The surface we are concerned with lies on a bacterial universal stress protein. It is built around a long loop rich in hydrophobic side chains and the helix that follows, where nonpolar and charged residues sit side by side. A helical minibinder of 88 residues covered this patch and reached onto the neighbouring loops.

The target's sequence: MIKIEKILFPTDFSACSKHALKYALDIAVERGAKLYILHVIPKINVPVGTGGLTFPVSKLYEDMENEAKKNIYRLVPKRFMEKIQVENIIIRGTPFQEINKAAQKYDIDLITIATHGRTGLSHAILGSTAERVVRTAPCPVLCVRYRER

The starting binder: MESALEKFIKAVLENHDVEDAEVIFKNLVRYLNEEEIEEFVQTVITYYKENPGEDLDEVKKWLKDIIKESNLSGEELKELEEEIKNYQ

A model of the two together, with the target as the first chain:
């Protein structure tokens, strides 16, 4: 018997990701699993010679963190908050690395992830983050494709 | 001679996936004036011309989506979107 007690849901708050959330929520309710929602803020490497910028890079991080806190707080509908345990995680780093680290740290049984992020710039079947997670994750990965029906 | 903004934009493009770059750029454009947003657009288009592998039409659509997060007036935004359309 396959036990699914802990589900990791990485999100960039896109429509694709919000569609995938429906699957993560339904599985979590059905199995009585704890849902971990992860958002990774991209780490910015500031190049030498950018001292003439009109804004501090710390302001970009502050804005991204504040936006992520607002988005993640509103992500799960209230009706689910009474049915399942939800833990929200916001961290800076490289998305696929932090997803895999979280999967190990929390002993995750299933990762549920959208196939694509915010942009359709690439025509690949999987976005770069999803592709890397599938290749390197320490547990099964459910990839949810976005359909416009 | 490369401006500080141009250096920053190129570093983001060189060191991040498109998905991460989009997040950074959508926040960045909120701090840029009209001239700096024009420089942003030109820098990104030049980067992808020099590193072919992406469809220029898709890059243009991407840029139009990003600059919607800016503080440009509706008129300034429309003018810039038209300029983006005309890049070759």
């Amino acid at each position: 018997m396959i036990k699914i007690e802990k589900i990791l849901f990485p999100t960039d708050f896109s429509a694709c990701s919000k569609h995938a959330l429906k699957y993560a929520l339904d599985i979590a309710v059905e199995r009585g699993a704890k849902l971990y929602i992860l958002h990774v803020i991209p780490k910015i490497n500031v190049p030498v010679g950018t001292g003439g910028l009109t804004f501090p890079v710390s302001k970009l991080y502050e804005d991204m963190e504040n936006e992520a806190k607002k988005n993640i707080y509103r992500l799960v509908p209230k009706r689910f908050m009474e049915k399942i345990q939800v833990e929200n995680i916001i961290i800076r780093g490289t998305p696929f690395q932090e997803i895999n680290k979280a999967a190990q740290k929390y002993d995750i049984d299933l990762i549920t992830i959208a196939t694509h992020g915010r942009t359709g710039l690439s025509h690949a079947i999987l976005g770069s983050t999803a592709e890397r997670v599938v290749r390197t994750a320490p547990c099964p990965v459910l990839c949810v494709r976005y359909r416009e029906r | 001679m490369e401006s500080a903004l141009e250096k920053f934009i190129k570093a983001v493009l060189e060191n991040h996936d498109v998905e991460d770059a989009e997040v950074i750029f959508k926040n960045l454009v909120r701090y840029l004036n009209e001239e700096e947003i024009e420089e942003f657009v030109q820098t990104v288009i030049t980067y992808y011309k020099e590193n072919p592998g992406e469809d220029l039409d898709e890059v243009k659509k991407w840029l139009k989506d990003i600059i919607k997060e800016s503080n440009l007036s509706g008129e300034e935004l429309k003018e810039l979107e038209e300029e983006i359309k005309n890049y070759q």

Every statement about binding here is a prediction resting on the score of a modelled interface, so structures and outcomes alike were computed rather than measured.

At the outset, the binder's first helix laid Ala4, Phe8 and Ala11 along the long loop. Its second helix set Asp20, Val23 and Ile24 around the target's Pro42, and Leu28 and Tyr31 against the target's Phe55. At each step, a script made one change to the best design so far, which we will call the reference.

## Step 1: V18F

We began with V18F, in the binder's second helix, and predicted binding stayed about the same. Valine had rested against the target's Thr119 and Leu121. Phenylalanine kept only Leu121, and the binder's Glu54 lost its own contact with that leucine. The larger side chain had found no extra surface, so valine stayed.

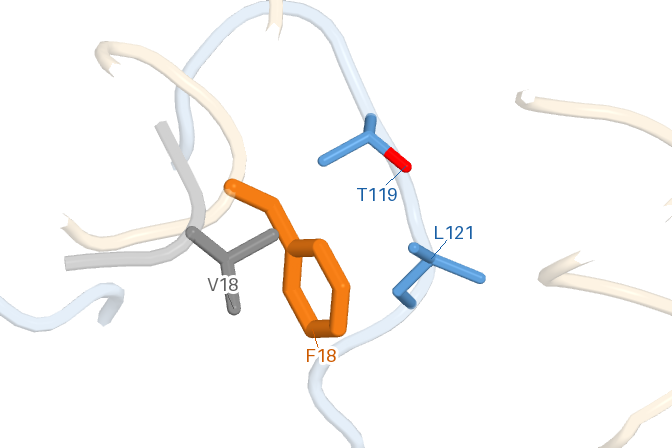
V18F beside the target's Thr119 and Leu121, with the old side chain in gray, the new one in orange and target residues in blue. Each close-up shows one of several predicted models, with close polar atoms joined by dashes; the text goes by what most predictions agree on, which may be fewer bonds.

## Step 2: D17S

D17S, in the loop between the binder's first two helices, was neither superior nor inferior by the score. Aspartate had formed a hydrogen bond with the target's Ser128, which the shorter serine only grazed. That bond apparently counted for little, perhaps because water can satisfy such polar groups about as well. The reference was unchanged.

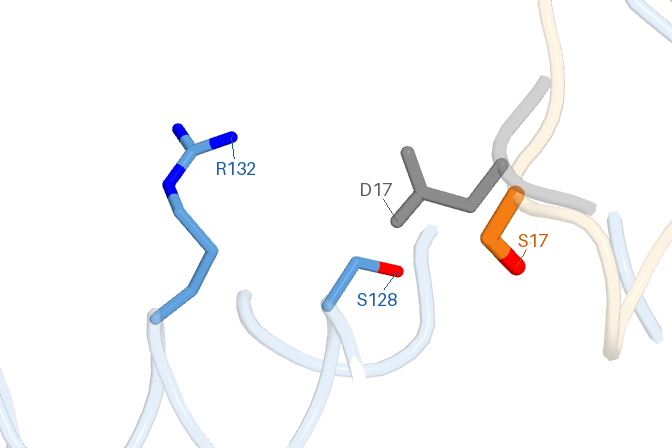
D17S, shown with the target's Ser128 and Arg132.

## Step 3: R30K

With R30K, in the second helix, we had a comparable predicted binder. Arginine had only brushed the target's Glu67, and lysine did the same. One long, positively charged side chain had replaced another with little effect on the interface, and arginine was retained.

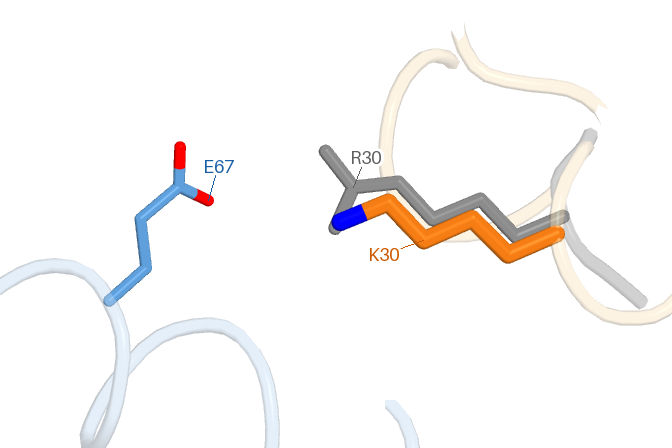
R30K near the target's Glu67.

## Step 4: N27F

The design carrying N27F, also in the second helix, was predicted to bind more tightly. Asparagine had leaned on the target's Met64 alone, whereas phenylalanine spread across Asp63, Met64 and Glu67 on the target's helix. An aromatic ring suits methionine and can also lie against the carbon stems of acidic side chains, so broader packing was the likely reason.

Elsewhere, the binder's Phe8 reached the target's Val57, and the binder's Glu19 met the target's Gly127 and hydrogen-bonded to the backbone of Ser128 next to it. The binder's Val23 gave up the target's Met64. We carried N27F forward as the new reference.

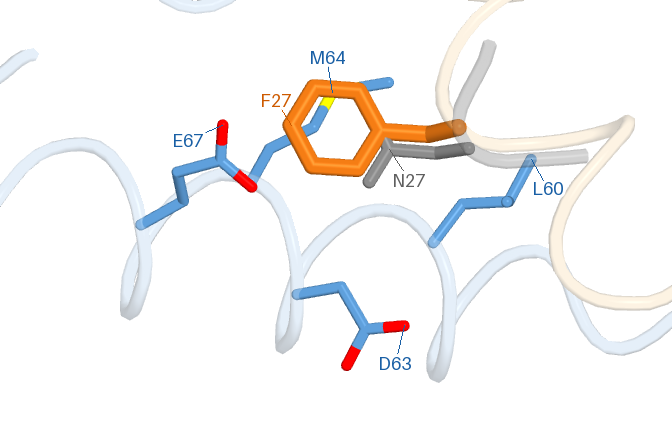
N27F among the target's Leu60, Asp63, Met64 and Glu67.

## Step 5: V12Q

V12Q, in the first helix, gave a better predicted binder. Valine had made no lasting contact with the target. Glutamine lay against the target's Asn45 and formed a hydrogen bond to its backbone. Loops often leave backbone groups available, and glutamine has both the reach and the amide to pair with them.

Nearby, the binder's His16 gained a hydrogen bond to the same asparagine and settled against the target's Pro42 and Lys43, while leaving Ile44. The binder's Phe8 lost the target's Val57, and a salt bridge between the binder's Asp17 and the target's Arg132 disappeared. The new polar network plausibly outweighed those losses, and V12Q joined N27F in the reference.

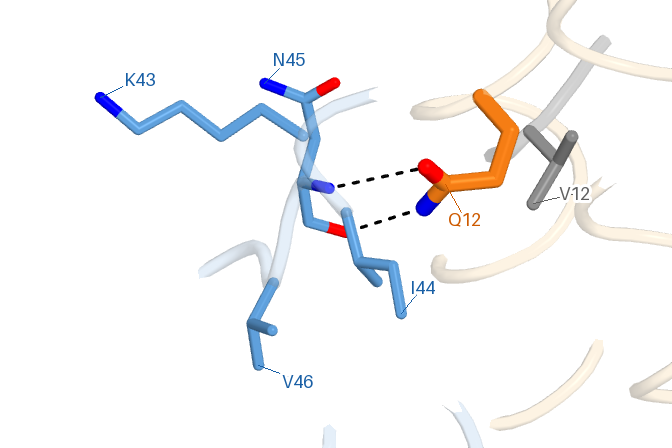
V12Q alongside the target's Lys43, Ile44, Asn45 and Val46.

## Step 6: Y31K

Y31K, at the end of the second helix, left the score about level. Tyrosine had covered the target's Phe55, Lys59 and Leu60 and hydrogen-bonded to its Asp63. Lysine kept both hydrophobic partners and made a salt bridge with that aspartate, but brought a positive charge close to the target's Lys59. Attraction and repulsion may have cancelled, amid mixed gains and losses elsewhere. Tyrosine remained.

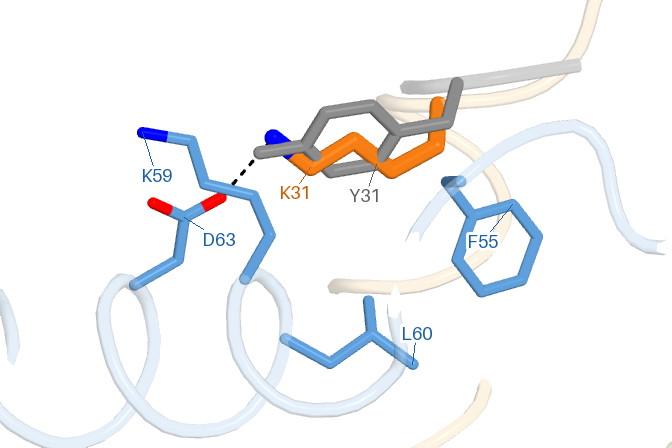
Y31K with the target's Phe55, Lys59, Leu60 and Asp63.

## Step 7: E54Q

After E54Q, in a later binder loop, the design was predicted to bind about as tightly as the reference. Glutamate by now had no steady partner on the target, and glutamine only skimmed the target's Leu121. Removing a charge so far out on the rim seemed unimportant, and the change was not kept.

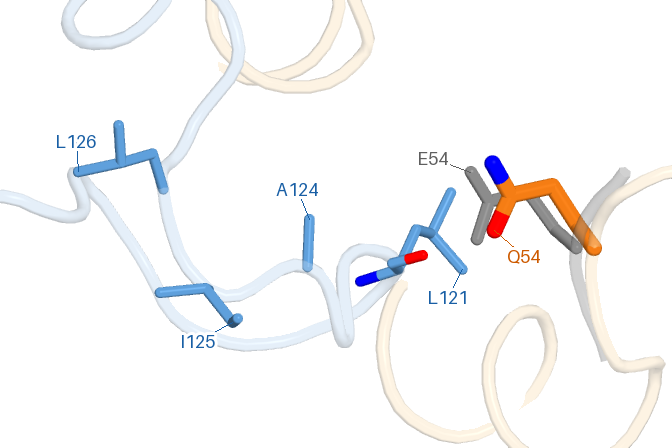
E54Q and the target's Leu121, Ala124, Ile125 and Leu126.

## Step 8: F27E

Back in the second helix, F27E was inferior by the score. Glutamate still touched the target's Asp63 and Met64, but lost the ring's contact with Glu67 and placed a negative charge beside Asp63. The binder's Arg30 also lost a salt bridge it had by then formed with the target's Glu67.

New contacts from the binder's Glu22 and Val59 to the target's Arg118 and Leu121, respectively, did not compensate. A methionine flanked by acids probably welcomed a broad neutral ring more than another acid, and the reference kept Phe27.

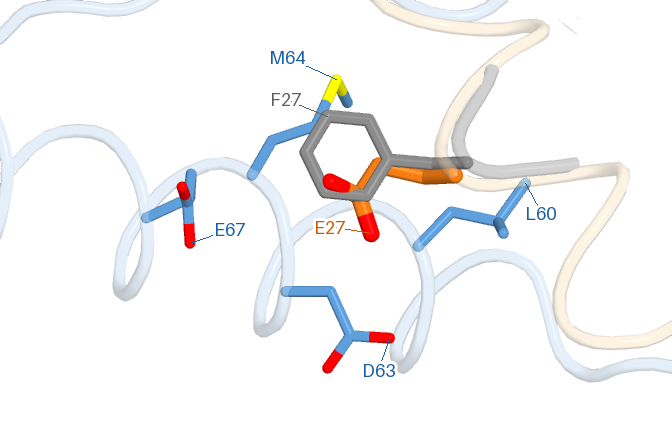
F27E among the target's Leu60, Asp63, Met64 and Glu67.

## Step 9: A4T

A4T, early in the first helix, made no clear difference to predicted binding. Threonine sat against the target's Thr50, Gly52 and Leu53, just as alanine had. This bend of the loop appeared to have room for a small branched side chain without rewarding it, so alanine stayed.

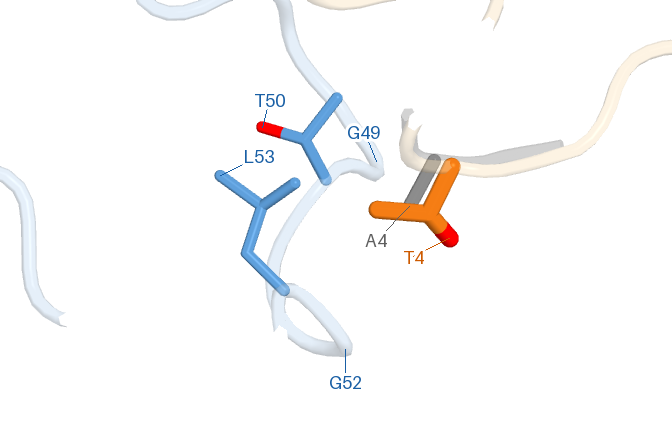
A4T beside the target's Gly49, Thr50, Gly52 and Leu53.

## Step 10: L5K

One position along, L5K yielded neither a better nor a poorer predicted binder. Leucine had hardly reached the target's Leu53 and Phe55, while lysine stretched along its Thr54 and Phe55. Meanwhile, the binder's Tyr31 traded the target's Phe55 for Pro56, and the binder's Glu36 lost a hydrogen bond to the target's Thr54. Contacts seemed mainly to have been redistributed, and the reference stood.

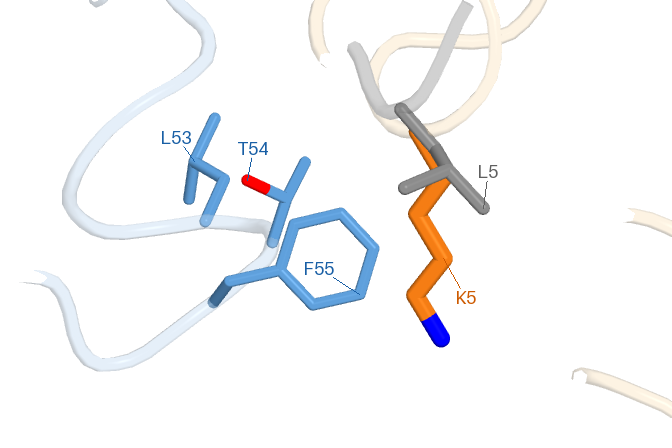
L5K next to the target's Leu53, Thr54 and Phe55.

## Step 11: D20N

By the score, D20N in the second helix was on a par with the reference. Asparagine lay against the target's Pro42 and Pro95, as aspartate had. The two side chains have similar shapes, which suggested that charge mattered little against these prolines. Aspartate was kept.

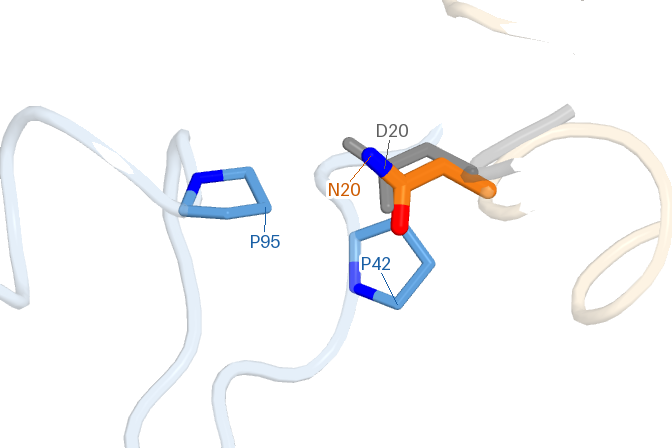
D20N with the target's Pro42 and Pro95.

## Step 12: D17Q

Predicted binding held about steady with D17Q, in the binder's first loop. In this reference, aspartate made only glancing contact with the target's Ser128 and Thr129. The longer glutamine hydrogen-bonded to that serine, but gaining the bond mattered as little as losing it had with D17S. The change was set aside.

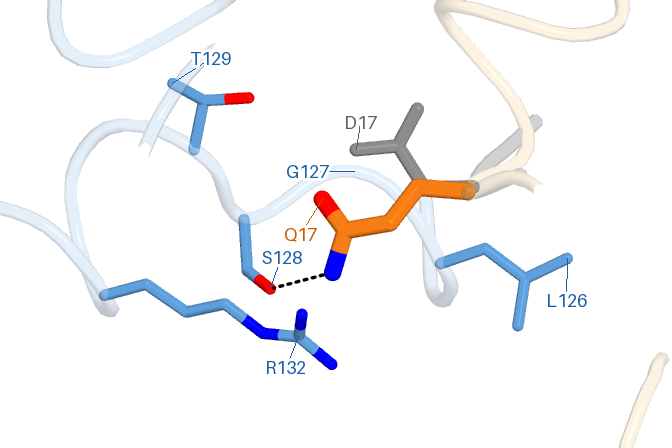
D17Q near the target's Leu126, Gly127, Ser128, Thr129 and Arg132.

## Step 13: E36L

E36L, in the third helix, scored much like the reference. Glutamate had hydrogen-bonded to the target's Thr54. Leucine's side chain cannot do that, and it scarcely met the threonine at all. Here was another polar contact that looked dispensable, though with nothing gained we stayed with glutamate.

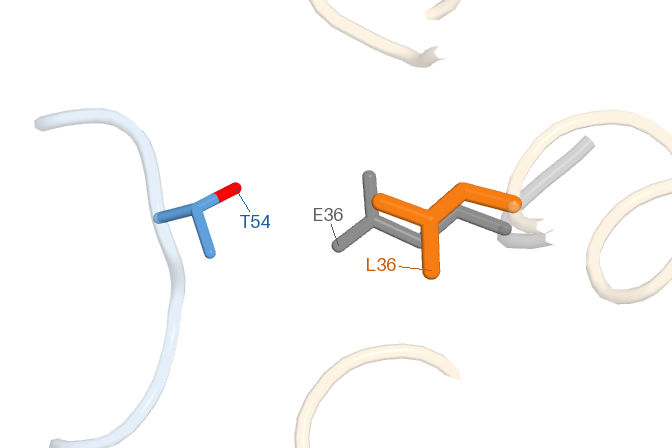
E36L beside the target's Thr54.

## Step 14: L5N

L5N, in the first helix, produced a roughly equivalent predicted binder. Where leucine had made only faint contact, asparagine hydrogen-bonded to both the backbone and the side chain of the target's Thr54 and rested on its Phe55. However, the binder's Leu32 lost that phenylalanine, and the binder's His16 lost its packing against the target's Pro42 and Lys43. These losses, or the cost of stripping water from an amide, may have offset the new bonds. Leucine remained.

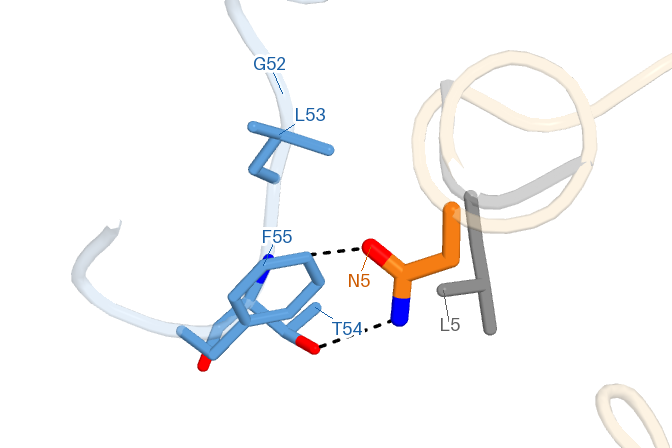
L5N alongside the target's Gly52, Leu53, Thr54 and Phe55.

## Step 15: D17H

With D17H, the design was predicted to bind neither more tightly nor more weakly. Histidine made fuller contact with the target's Ser128 than aspartate had, and the binder's Glu19 gained a hydrogen bond to that serine. Serine, glutamine and histidine had now all matched aspartate, suggesting a permissive loop position, and the reference was left alone.

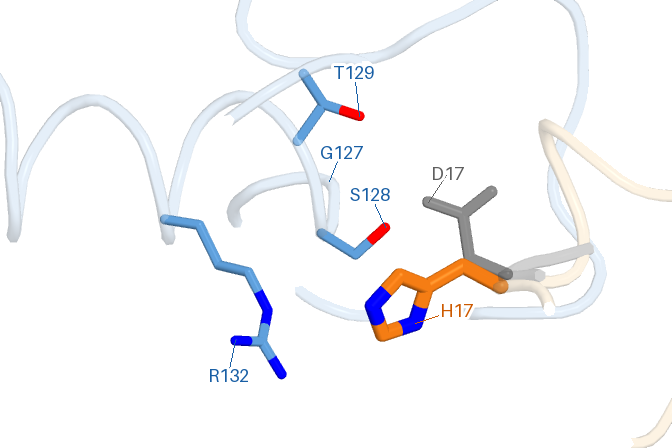
D17H near the target's Gly127, Ser128, Thr129 and Arg132.

## Step 16: V23A

V23A, in the second helix, hardly moved the score. Valine had pressed against the target's Pro42, while alanine only brushed that proline and the target's Met64 and Arg118. Perhaps the binder's Asp20 and Ile24 already covered the proline well enough. The change was not carried forward.

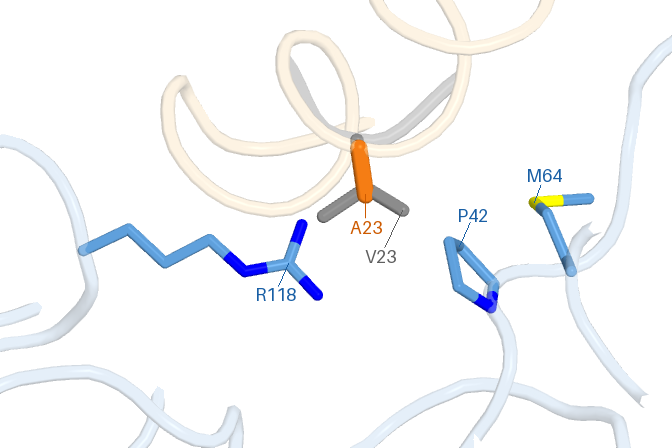
V23A with the target's Pro42, Met64 and Arg118.

## Step 17: F8L

For F8L, in the middle of the first helix, predicted binding was about unchanged. Phenylalanine had spanned the target's Ile44, Leu53 and Phe55, of which leucine kept only Leu53. The binder's His16 also lost packing against the target's Pro42 and Lys43. The contacts did not explain why so much could be spared. Phenylalanine stayed.

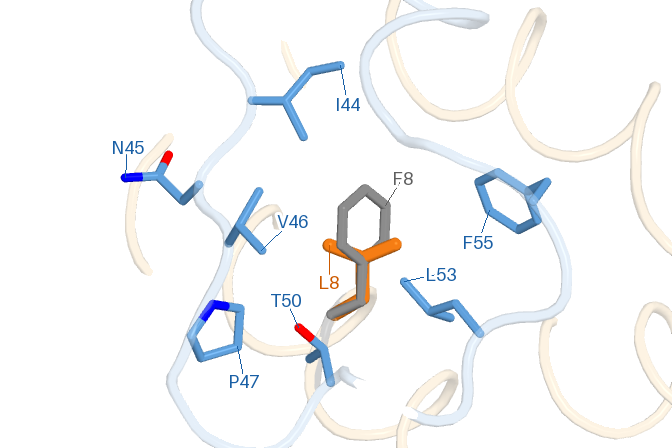
F8L amid target residues including Ile44, Pro47, Leu53 and Phe55.

## Step 18: E58Y

E58Y, in the fourth helix, came out about even by the score. Glutamate had no persistent target contact in this reference, and tyrosine only just reached the target's Thr119. The ring presumably sat too far away to bury useful surface, and it was not adopted.

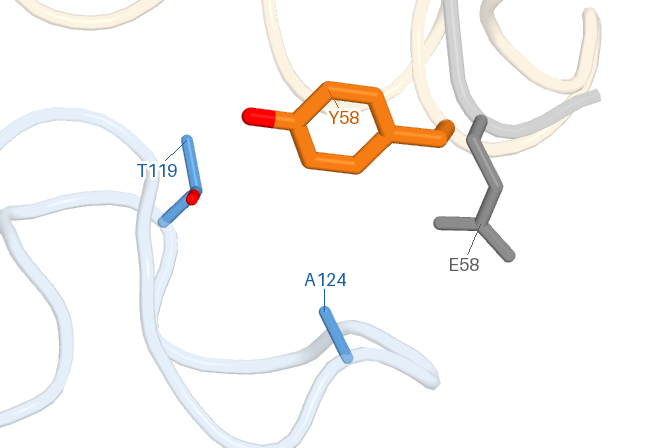
E58Y and the target's Thr119 and Ala124.

## Step 19: A11F

A11F, in the first helix, made a poorer predicted binder. Alanine had fitted against the target's Pro47. Phenylalanine kept that contact and added the target's Asn45, but the binder's Gln12 and Asn15 both lost their packing against that asparagine, and the binder's His16 slipped off the target's Pro42. The bulky ring probably crowded its neighbours out of a favorable arrangement, so alanine was retained.

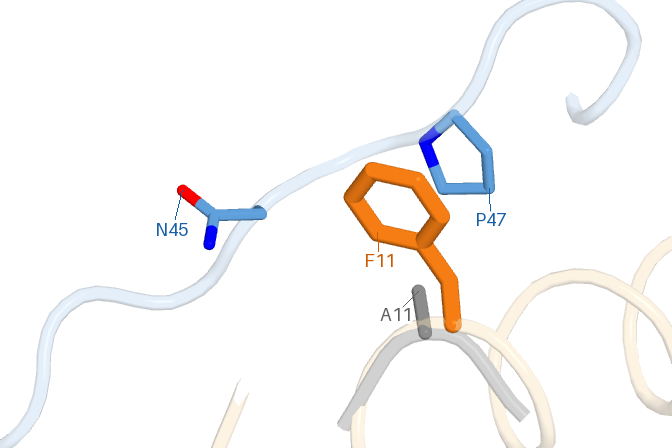
A11F beside the target's Asn45 and Pro47.

## The design and its target

The best design overall carried N27F and V12Q, and it was predicted to bind far more tightly than the starting binder, with a confidently modelled interface.

Its sequence: MESALEKFIKAQLENHDVEDAEVIFKFLVRYLNEEEIEEFVQTVITYYKENPGEDLDEVKKWLKDIIKESNLSGEELKELEEEIKNYQ

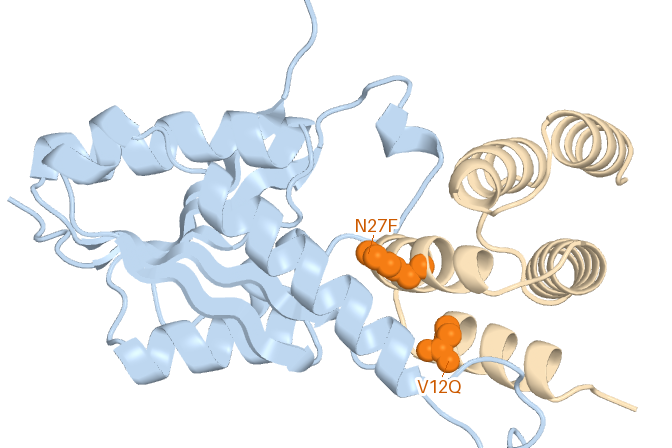
The whole final complex, with the target in pale blue, the binder in pale orange and the side chains changed by V12Q and N27F as orange spheres.

So what did this target want from a binder? The predictions favored two features above all. One was a broad, neutral side chain at binder position 27, where phenylalanine covered the target's Met64 and the acids beside it. The other was a polar side chain with reach at binder position 12, where glutamine bonded to the backbone of the target's Asn45, supported by the binder's Asn15 and His16. Next door, at position 11, they preferred a small residue against the target's Pro47.

Around these, the modelled interface set the binder's Ala4, Phe8, Ile24, Leu28, Tyr31 and Leu32 against the target's long loop. Largely nonpolar side chains suited that surface, although Thr4, Leu8 and Lys31 were each tolerated in the binder, and positions 24, 28 and 32 were never varied. The substitutions tried at binder positions 5, 17, 36, 54 and 58 brought no predicted benefit, even when they added hydrogen bonds. What the predictions argued against was a negative charge at binder position 27, beside the target's Asp63, and bulk at position 11, where it appeared to disturb the contacts around the target's Asn45.